# Antibody Fv variants against gacX

The target is Rho GTPase-activating protein gacX from Dictyostelium discoideum.

Target sequence: STVEEVNIPLFLHNGFKYIIQHGLGIEGIFRIAGTKDKVKQLQMQLDKGENIDYDASKVDPVDLADLMKIYFRELPDCLLQSDQYDHFISLLTLDRLGQIQKLRELVSSLRPENREMLKQLIWFLGRIAVNSTTNKMSEENLGLVWGPNLLWKGGKAVSTTDMMELMAGAGKIKLIVTLLIEEQEHVF

Starting Fv, with each chain numbered sequentially: VH: QVQLVQSGAEVKKPGASVKVSCKASGYTFTKYYMHWVRQAPGQGLEWMGMIDPSDSWQHYNEKFKGKATMTSDTSASTAYMELSSLRSDDTAVYYCARGYDIWDAWFDYWGQGTTVTVSS VL: DIVMTQSPSTLSASVGDRVTITCKADENIDSYLAWYQQKPGKAPKLLISDASKLQSGVPSRFSGSGSGTEFTLTISSLQPDDFATYFCQQYQSIPITFGQGTKLEIK

In silico complex, binder last:
């Protein structure tokens, strides 16, 4: 028989759907902070393995947006795989066509579960960006806020005041995520 | 040493506009959000909105949408707030304030304030 | 919007007194509360973040406590430099809101 399983965690699948239904018009979605206590409560429910009924609980899409970012930030390794950091950053030295081709290669080399999650996330972010005239979240703005949640250097979290390297890396990661969103038709 | 230095006091007539500046020093200007807070005479503090100097992205308290416009110039490490269509109830001291980070928005450094007086 | 209400509005006290100022939120704000001191003609100065975390350079006679909806700022032994107006501020959610202030005057 054909058993169709959700290829990503159920809370993300249902969360994307919920934000598409209720959050596309929210100014600053993913960029403004949610209500911290409510985000903590959602995170506790998720950590306990509880299924969150977003409609029944009337979850604020901004709180759910924060929960999603926290989920990716707390993965054992970043979604784009920290051992690929230098490869992703290096694609920025290429012209646009070369960037798209290299990005396609890098994405295809990701572990299958990471690639599928990335594909669905980038599709979802594209839905938000289409509404940027209302929500003020262009591809570039989404790249800025999502970059640090999707790619970092392996082995060591930045825990101190190395501000110059953090800023330089963040700007480059922003461009990579922006490119993913803009060129998803050619990358996936 | 972090310092925020604001432009001087302004006296304006109703209907005019005013642009207040806030020059930052002693830290990486683009790393922190800049917030604007007003204080009407004898009143408490009201948060007006914020700007991310790294890309000029702004978010306003709904009360001040259409009244305030926040901008920044990273080459000068300076944030600006323009108030349009001034009315007498816009008379207040306007502060710029640096937010600690986007989730913990307590203000660790403040400018000295700019008094804007609107009178006929 | 989360409404922050301070009490009392004005407090008269003498040097050496122990004083407390109360701040109440109309919604749960957990520990996401800051306290500020403001002297006439000056900008506010941050004293406490996270309801109880004393900022660097702030005298240890200042302390904050509380969680949820009720918070206090305590000055254990009032000094001449402490006569000012005090504000609480929530950062649980946007928009950021402040209490109306408590003016601490010399008796």
């Amino acid at each position: 028989s054909t058993v169709e399983e959700v290829n990503i965690p159920l809370f993300l699948h249902n969360g994307f759907k919920y934000i598409i239904q209720h959050g596309l018009g929210i100014e600053g979605i993913f960029r403004i902070a949610g209500t911290k206590d409510k985000v903590k409560q959602l995170q506790m429910q998720l950590d306990k393995g509880e299924n969150i009924d977003y409609d029944a609980s009337k979850v604020d899409p901004v709180d759910l947006a924060d929960l999603m970012k926290i989920y990716f930030r707390e993965l054992p390794d970043c979604l784009l795989q920290s051992d690929q950091y230098d490869h992703f950053i290096s694609l920025l030295t290429l012209d646009r066509l070369g960037q798209i081709q290299k990005l396609r290669e890098l994405v295809s080399s990701l572990r299958p579960e990471n690639r599928e999650m990335l594909k669905q996330l980038i599709w979802f972010l594209g839905r938000i960006a289409v509404n940027s005239t209302t929500n003020k979240m262009s591809e570039e703005n989404l790249g800025l806020v999502w970059g640090p949640n999707l790619l970092w250097k392996g082995g060591k979290a930045v825990s101190t005041t190395d501000m110059m390297e953090l800023m330089a890396g963040a700007g480059k990661i922003k461009l990579i995520v922006t490119l993913l969103i803009e060129e998803q038709e050619h990358v996936f | 040493q972090v310092q925020l230095v604001q432009s001087g006091a302004e006296v304006k007539k109703p209907g005019a506009s005013v642009k207040v500046s806030c020059k930052a020093s002693g830290y990486t200007f683009t790393k922190y959000y800049m917030h604007w807070v007003r204080q009407a005479p004898g009143q408490g503090l009201e948060w007006m909105g914020m700007i991310d100097p790294s890309d000029s992205w702004q978010h306003y308290n709904e009360k001040f949408k259409g009244k305030a416009t926040m901008t920044s110039d990273t080459s000068a490490s300076t944030a600006y707030m323009e108030l349009s269509s001034l009315r007498s109830d816009d008379t207040a001291v306007y502060y710029c304030a640096r937010g600690y980070d986007i989730w913990d928005a307590w203000f660790d450094y403040w400018g000295q304030g700019t008094t804007v007086t609107v009178s006929s | 919007d989360i409404v922050m209400t301070q009490s009392p509005s004005t407090l008269s006290a003498s040097v050496g007194d122990r004083v407390t100022i109360t701040c109440k939120a109309d919604e749960n704000i957990d520990s996401y509360l800051a306290w500020y001191q403001q002297k006439p003609g000056k900008a506010p100065k941050l004293l406490i973040s996270d309801a109880s975390k004393l900022q660097s350079g702030v005298p240890s006679r200042f302390s904050g406590s509380g969680s949820g909806t009720e918070f206090t700022l305590t000055i254990s032994s009032l000094q001449p430099d402490d006569f000012a107006t005090y504000f609480c501020q929530q950062y649980q959610s946007i928009p950021i809101t402040f209490g109306q202030g408590t003016k601490l005057e010399i008796k």

All structures and binding effects here come from assessing predicted complexes, not from measurement.

## Step 1: heavy M50L

Heavy M50L, in CDR-H2, scores level with the starting Fv, which remains the working design. Neither methionine nor leucine keeps steady contact with the target. Elsewhere, heavy Trp57 gains a hydrogen bond to target Asn141, while light Asp30 loses its salt bridge to target Lys40 and light Gln92 loses some bonding to the target backbone.

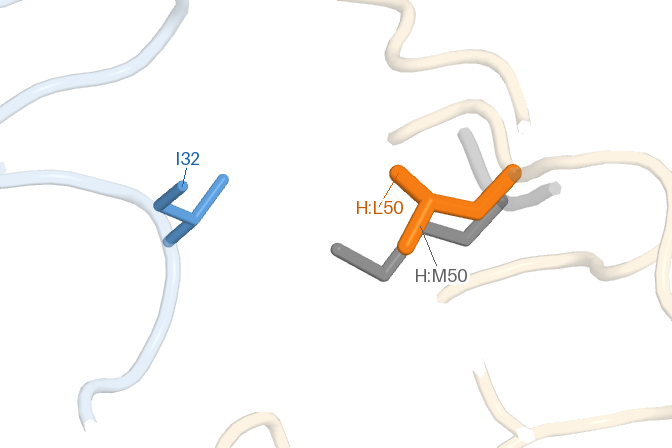
Heavy M50L near target Ile32, with the old side chain gray, the new one orange and the target blue. Here and below, any dashes link polar atoms that lie close in one sampled model; the text counts only contacts that most of the models share.

## Step 2: light Y32Q/Q92L

Light Y32Q/Q92L is predicted to bind far worse and is dropped. In CDR-L1, Tyr32 rests against target Lys36 and hydrogen-bonds to Lys40. In CDR-L3, Gln92 bonds to the backbone of target Lys36 and Asp37. The pair removes both an aromatic ring and the amide at position 92, but the mutant has no reliable placement on the target, and neither loss can be singled out.

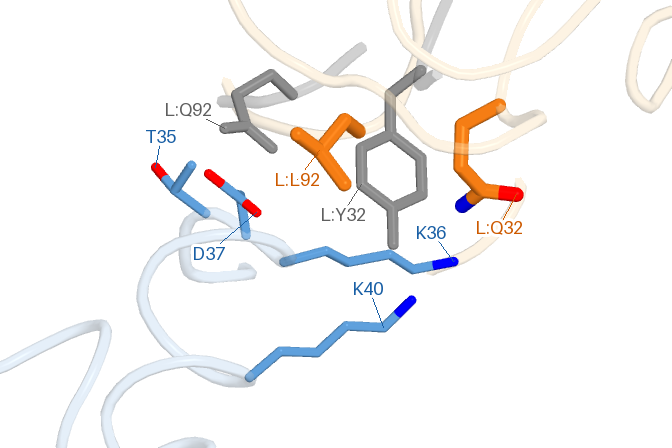
Light Y32Q/Q92L with target Thr35, Lys36, Asp37 and Lys40.

## Step 3: heavy Q58E

Heavy Q58E, in CDR-H2, outperforms the working design in silico and is carried forward. Glutamine only grazes target Glu27 and Lys136. Glutamate forms a salt bridge with Lys136, and its backbone hydrogen-bonds to the same loop residue. The two side chains are similar in size, so the complementary charge is the likely benefit.

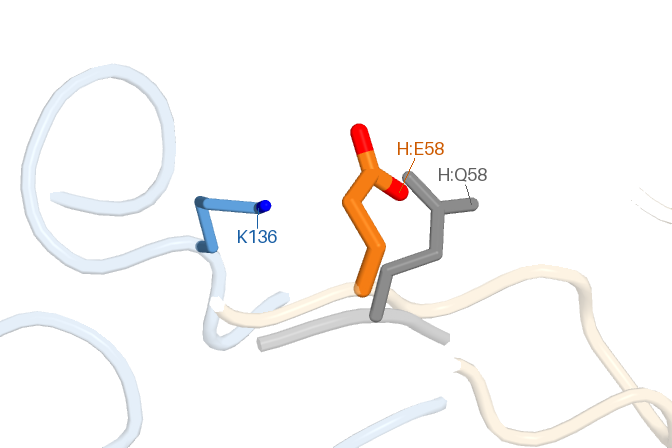
Heavy Q58E with target Lys136.

## Step 4: light Q92S/S93T

Light Q92S/S93T makes little predicted difference and is not kept. Ser92 holds target Lys36 through a backbone-to-backbone hydrogen bond but gives up glutamine's bonds to target Asp37. Next door, light Thr93 adds a hydrogen bond to target Thr35, where serine only packs. CDR-H3 contacts also shift, so gains and losses may be cancelling.

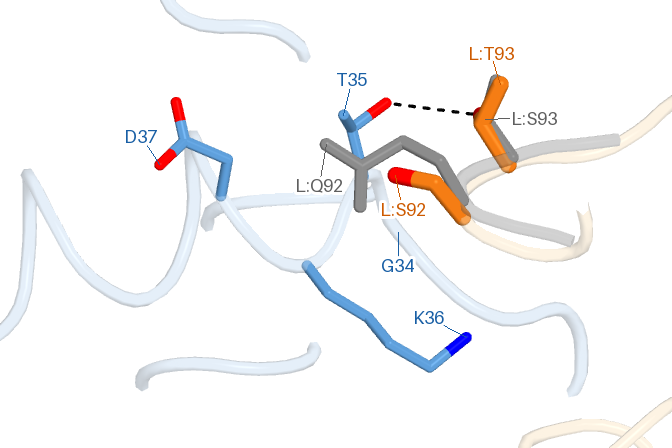
Light Q92S/S93T with target Gly34 through Asp37.

## Step 5: light Q92W

Light Q92W scores far below the working design, so glutamine stays. Gln92 lies against target Thr35, Lys36 and Asp37, where a loop meets a helix, and bonds to the backbone there. Tryptophan yields no trustworthy pose, plausibly because its large, rigid ring cannot fit this polar spot.

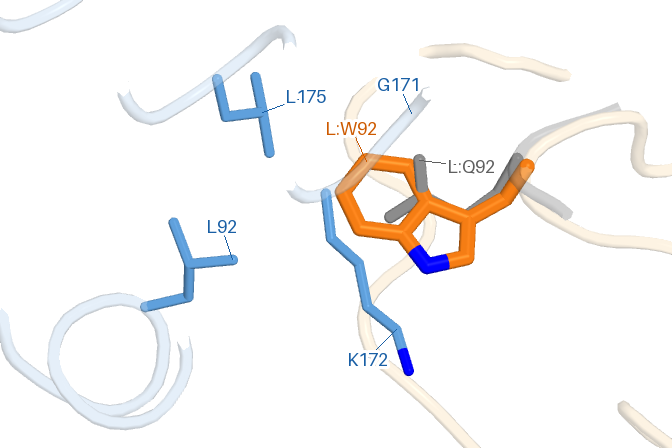
Light Q92W, with the old binder overlaid on the new pose, and target Leu92, Gly171, Lys172 and Leu175.

## Step 6: light Q92Y

Light Q92Y underperforms by a wide margin in silico and is set aside. The model is too uncertain to show what replaces glutamine's contacts. Tyrosine can hydrogen-bond, but its hydroxyl sits beyond a bulky ring and probably cannot stand in for the amide.

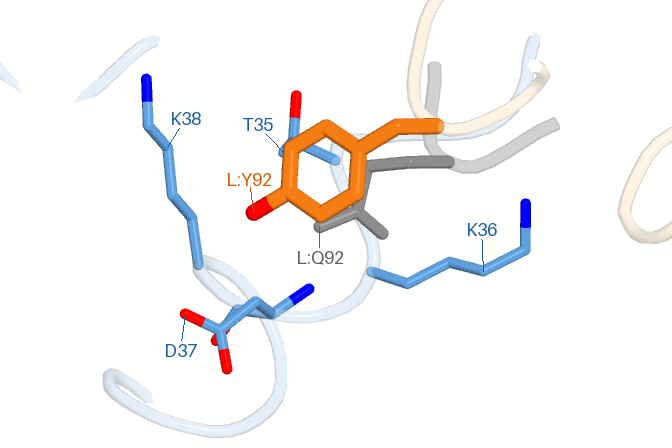
Light Q92Y with target Thr35 through Lys38.

## Step 7: light Q92N

Light Q92N is predicted to bind far better and joins the working design. Asparagine keeps the hydrogen bonds to target Asp37 and the nearby backbone, and adds a backbone-to-backbone bond with target Lys36. That lysine also gains a salt bridge with heavy Asp104 while losing its bond to the light Tyr91 backbone.

An amide one methylene shorter may let the two backbones settle together without sacrificing side-chain bonding. This fits the other variants: the aromatics are bulky, leucine is nonpolar, and serine is compact but lacks the amide, although those last two appear only in pairs.

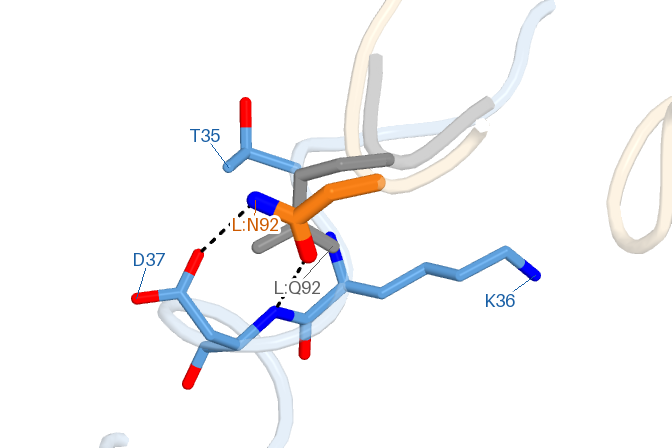
Light Q92N with target Thr35, Lys36 and Asp37.

## Step 8: heavy W103F

Heavy W103F, in CDR-H3, roughly ties with the working design, so tryptophan stays. Phenylalanine loses the packing against target Ala33 but preserves the hydrogen bond from its own backbone to target Lys36. The full indole ring seems dispensable.

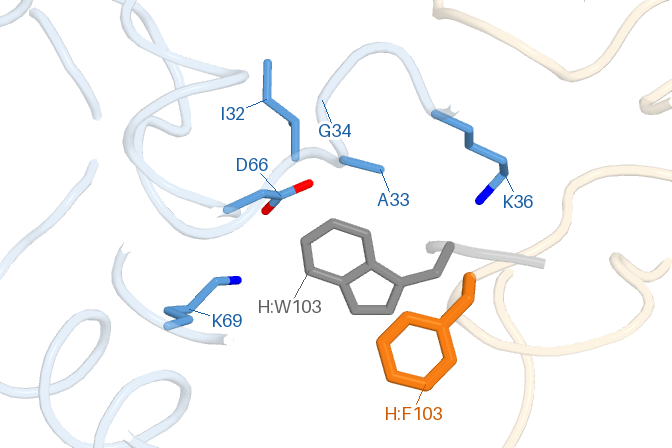
Heavy W103F with target Ala33, Lys36, Asp66 and Lys69.

## Step 9: light S93Q

With light S93Q, predicted binding is essentially unchanged, and serine is retained. Glutamine still touches target Thr35 and adds a hydrogen bond to it, while heavy Trp103 picks up target Val39 and Ile70. The contacts do not explain why these additions bring no advantage.

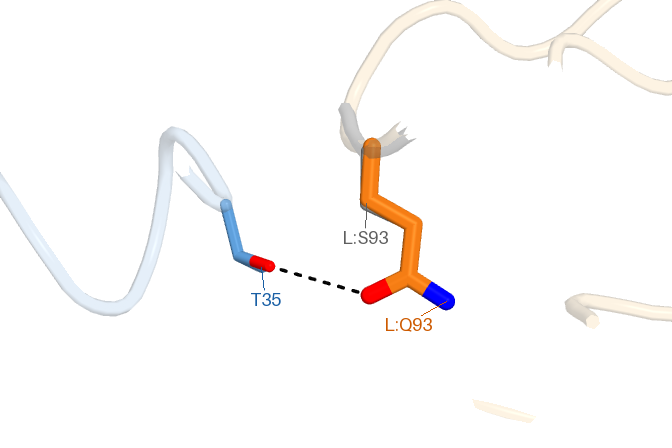
Light S93Q with target Thr35.

## Step 10: heavy W103R

Heavy W103R scores on par with the working design and is not adopted. Arginine preserves the contacts with target Ala33 and Lys36 but puts a positive charge near target Lys69. New contacts elsewhere, including a salt bridge from heavy Lys31 to target Glu165, may offset that repulsion.

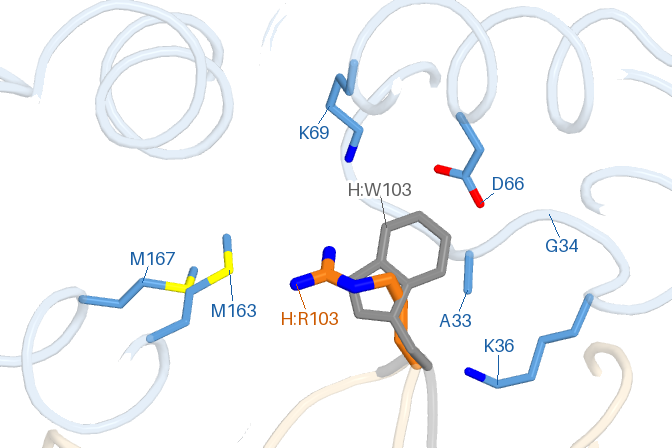
Heavy W103R with target Ala33, Lys36, Asp66, Lys69, Met163 and Met167.

## Step 11: heavy W103Y

Heavy W103Y scores above the working design and is kept. Tyrosine retains tryptophan's contacts with target Ala33 and Lys36, lies against Asp66, and hydrogen-bonds to both Asp66 and Lys69 on a target helix. Since phenylalanine only ties, the hydroxyl probably supplies the gain. It can both donate and accept hydrogen bonds, which suits a neighboring acid and amine.

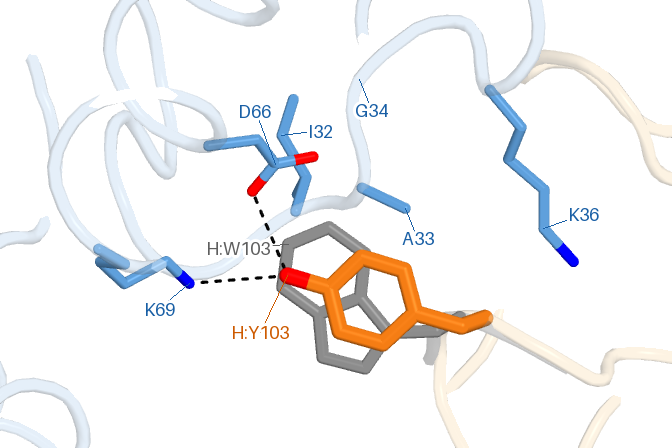
Heavy W103Y with target Ala33, Lys36, Asp66 and Lys69.

## Step 12: heavy W57K/light D30Y

Heavy W57K/light D30Y falls far below the working design in silico and is discarded. In CDR-H2, Trp57 covers target Gly28, Arg31, Ile32 and Lys136, and hydrogen-bonds to Asn141 and the Lys136 backbone. In CDR-L1, Asp30 pairs with target Lys40. No dependable pose emerges for the mutant. Lysine looks ill suited to an already positive patch, but either mutation could be responsible.

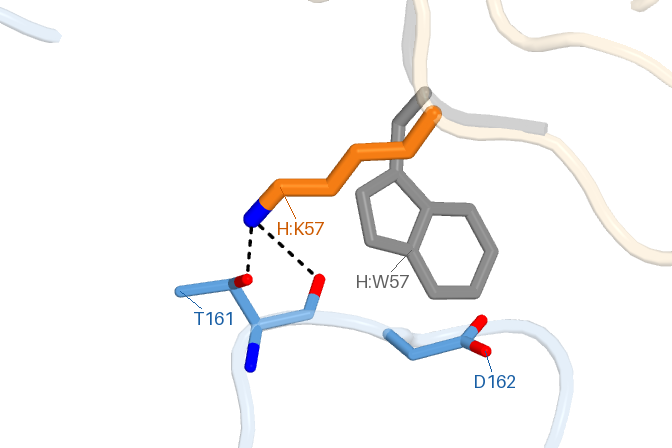
Heavy W57K, with the old binder overlaid on the new pose, and target Thr161 and Asp162.

## Step 13: light D30R/Y91W

Light D30R/Y91W is predicted to bind worse, leaving the working design unchanged. Arg30 trades the salt bridge with target Lys40 for one with target Asp37, removing a close pairing of negative charges. In CDR-L3, Trp91 packs against target Lys36 and bonds to it through the backbone, where tyrosine hardly makes contact. However, light Asn28 and Asn92 both lose hydrogen bonds to target Asp37, which may outweigh those gains.

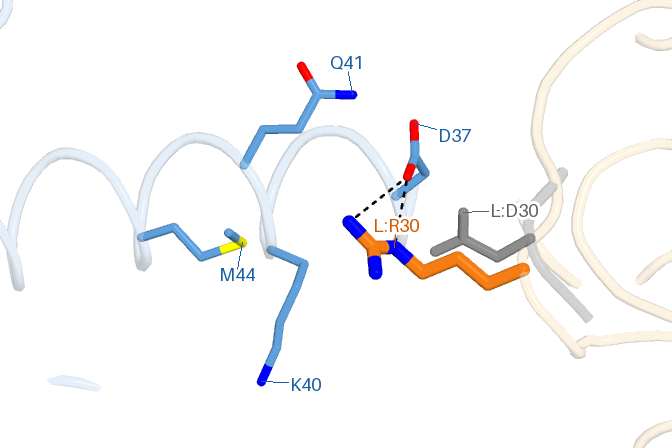
Light D30R with target Asp37, Lys40, Gln41 and Met44.

## Step 14: heavy W57Y

Heavy W57Y greatly underperforms in silico, so tryptophan remains. Of tryptophan's target partners, tyrosine keeps only Arg31. Its neighbors suffer too: heavy Glu58 loses its backbone bond to target Lys136, and heavy His59 lets go of target Glu27. The broader indole probably spans the target loops and steadies this stretch of CDR-H2.

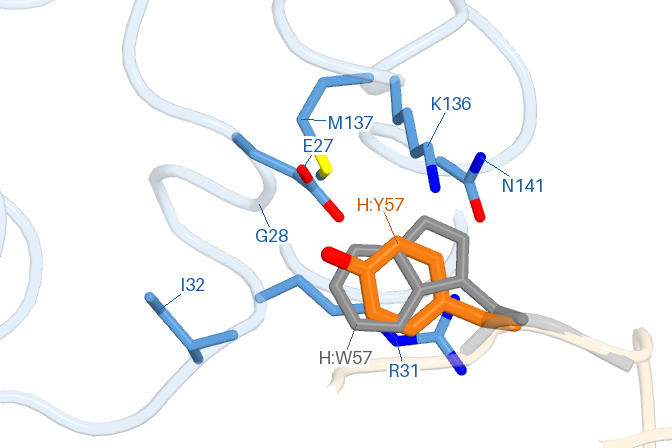
Heavy W57Y with target Glu27, Gly28, Arg31, Ile32, Lys136 and Asn141.

## The final design: heavy Q58E/W103Y and light Q92N

The best variant in the series carries these three mutations. It is predicted to bind far better than the start, with a confidently modelled interface.

Final sequence: VH: QVQLVQSGAEVKKPGASVKVSCKASGYTFTKYYMHWVRQAPGQGLEWMGMIDPSDSWEHYNEKFKGKATMTSDTSASTAYMELSSLRSDDTAVYYCARGYDIYDAWFDYWGQGTTVTVSS VL: DIVMTQSPSTLSASVGDRVTITCKADENIDSYLAWYQQKPGKAPKLLISDASKLQSGVPSRFSGSGSGTEFTLTISSLQPDDFATYFCQQYNSIPITFGQGTKLEIK

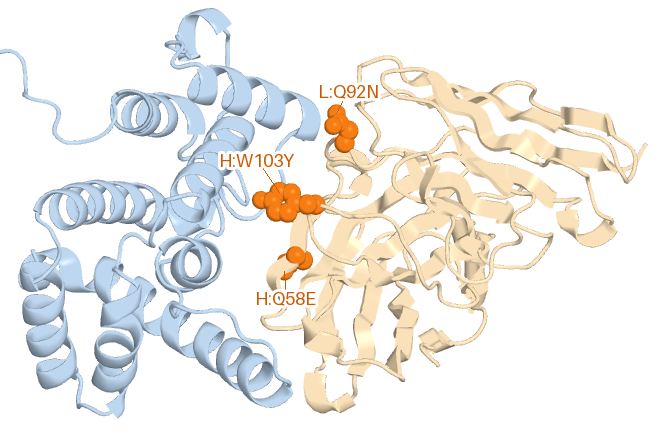
The whole final complex, with the target pale blue, the binder pale orange and side chains that differ from the start as orange spheres.

On the heavy chain, the predictions favor tryptophan at 57 against the target loops, flanked by acids: Asp52 and Asp55 for target Arg31, and Glu58 for target Lys136. Heavy position 103 tolerates several large side chains but does best with tyrosine, which reaches target Asp66 and Lys69.

On the light chain, they favor a short amide at 92, bonded to target Lys36 and Asp37, with heavy Asp104 pairing with that lysine. Heavy 50 and light 93 appear tolerant of the mutations tried. The models argue against replacing heavy Trp57, placing aromatics at light 92, or adding contacts at the expense of the hydrogen bonds to target Asp37.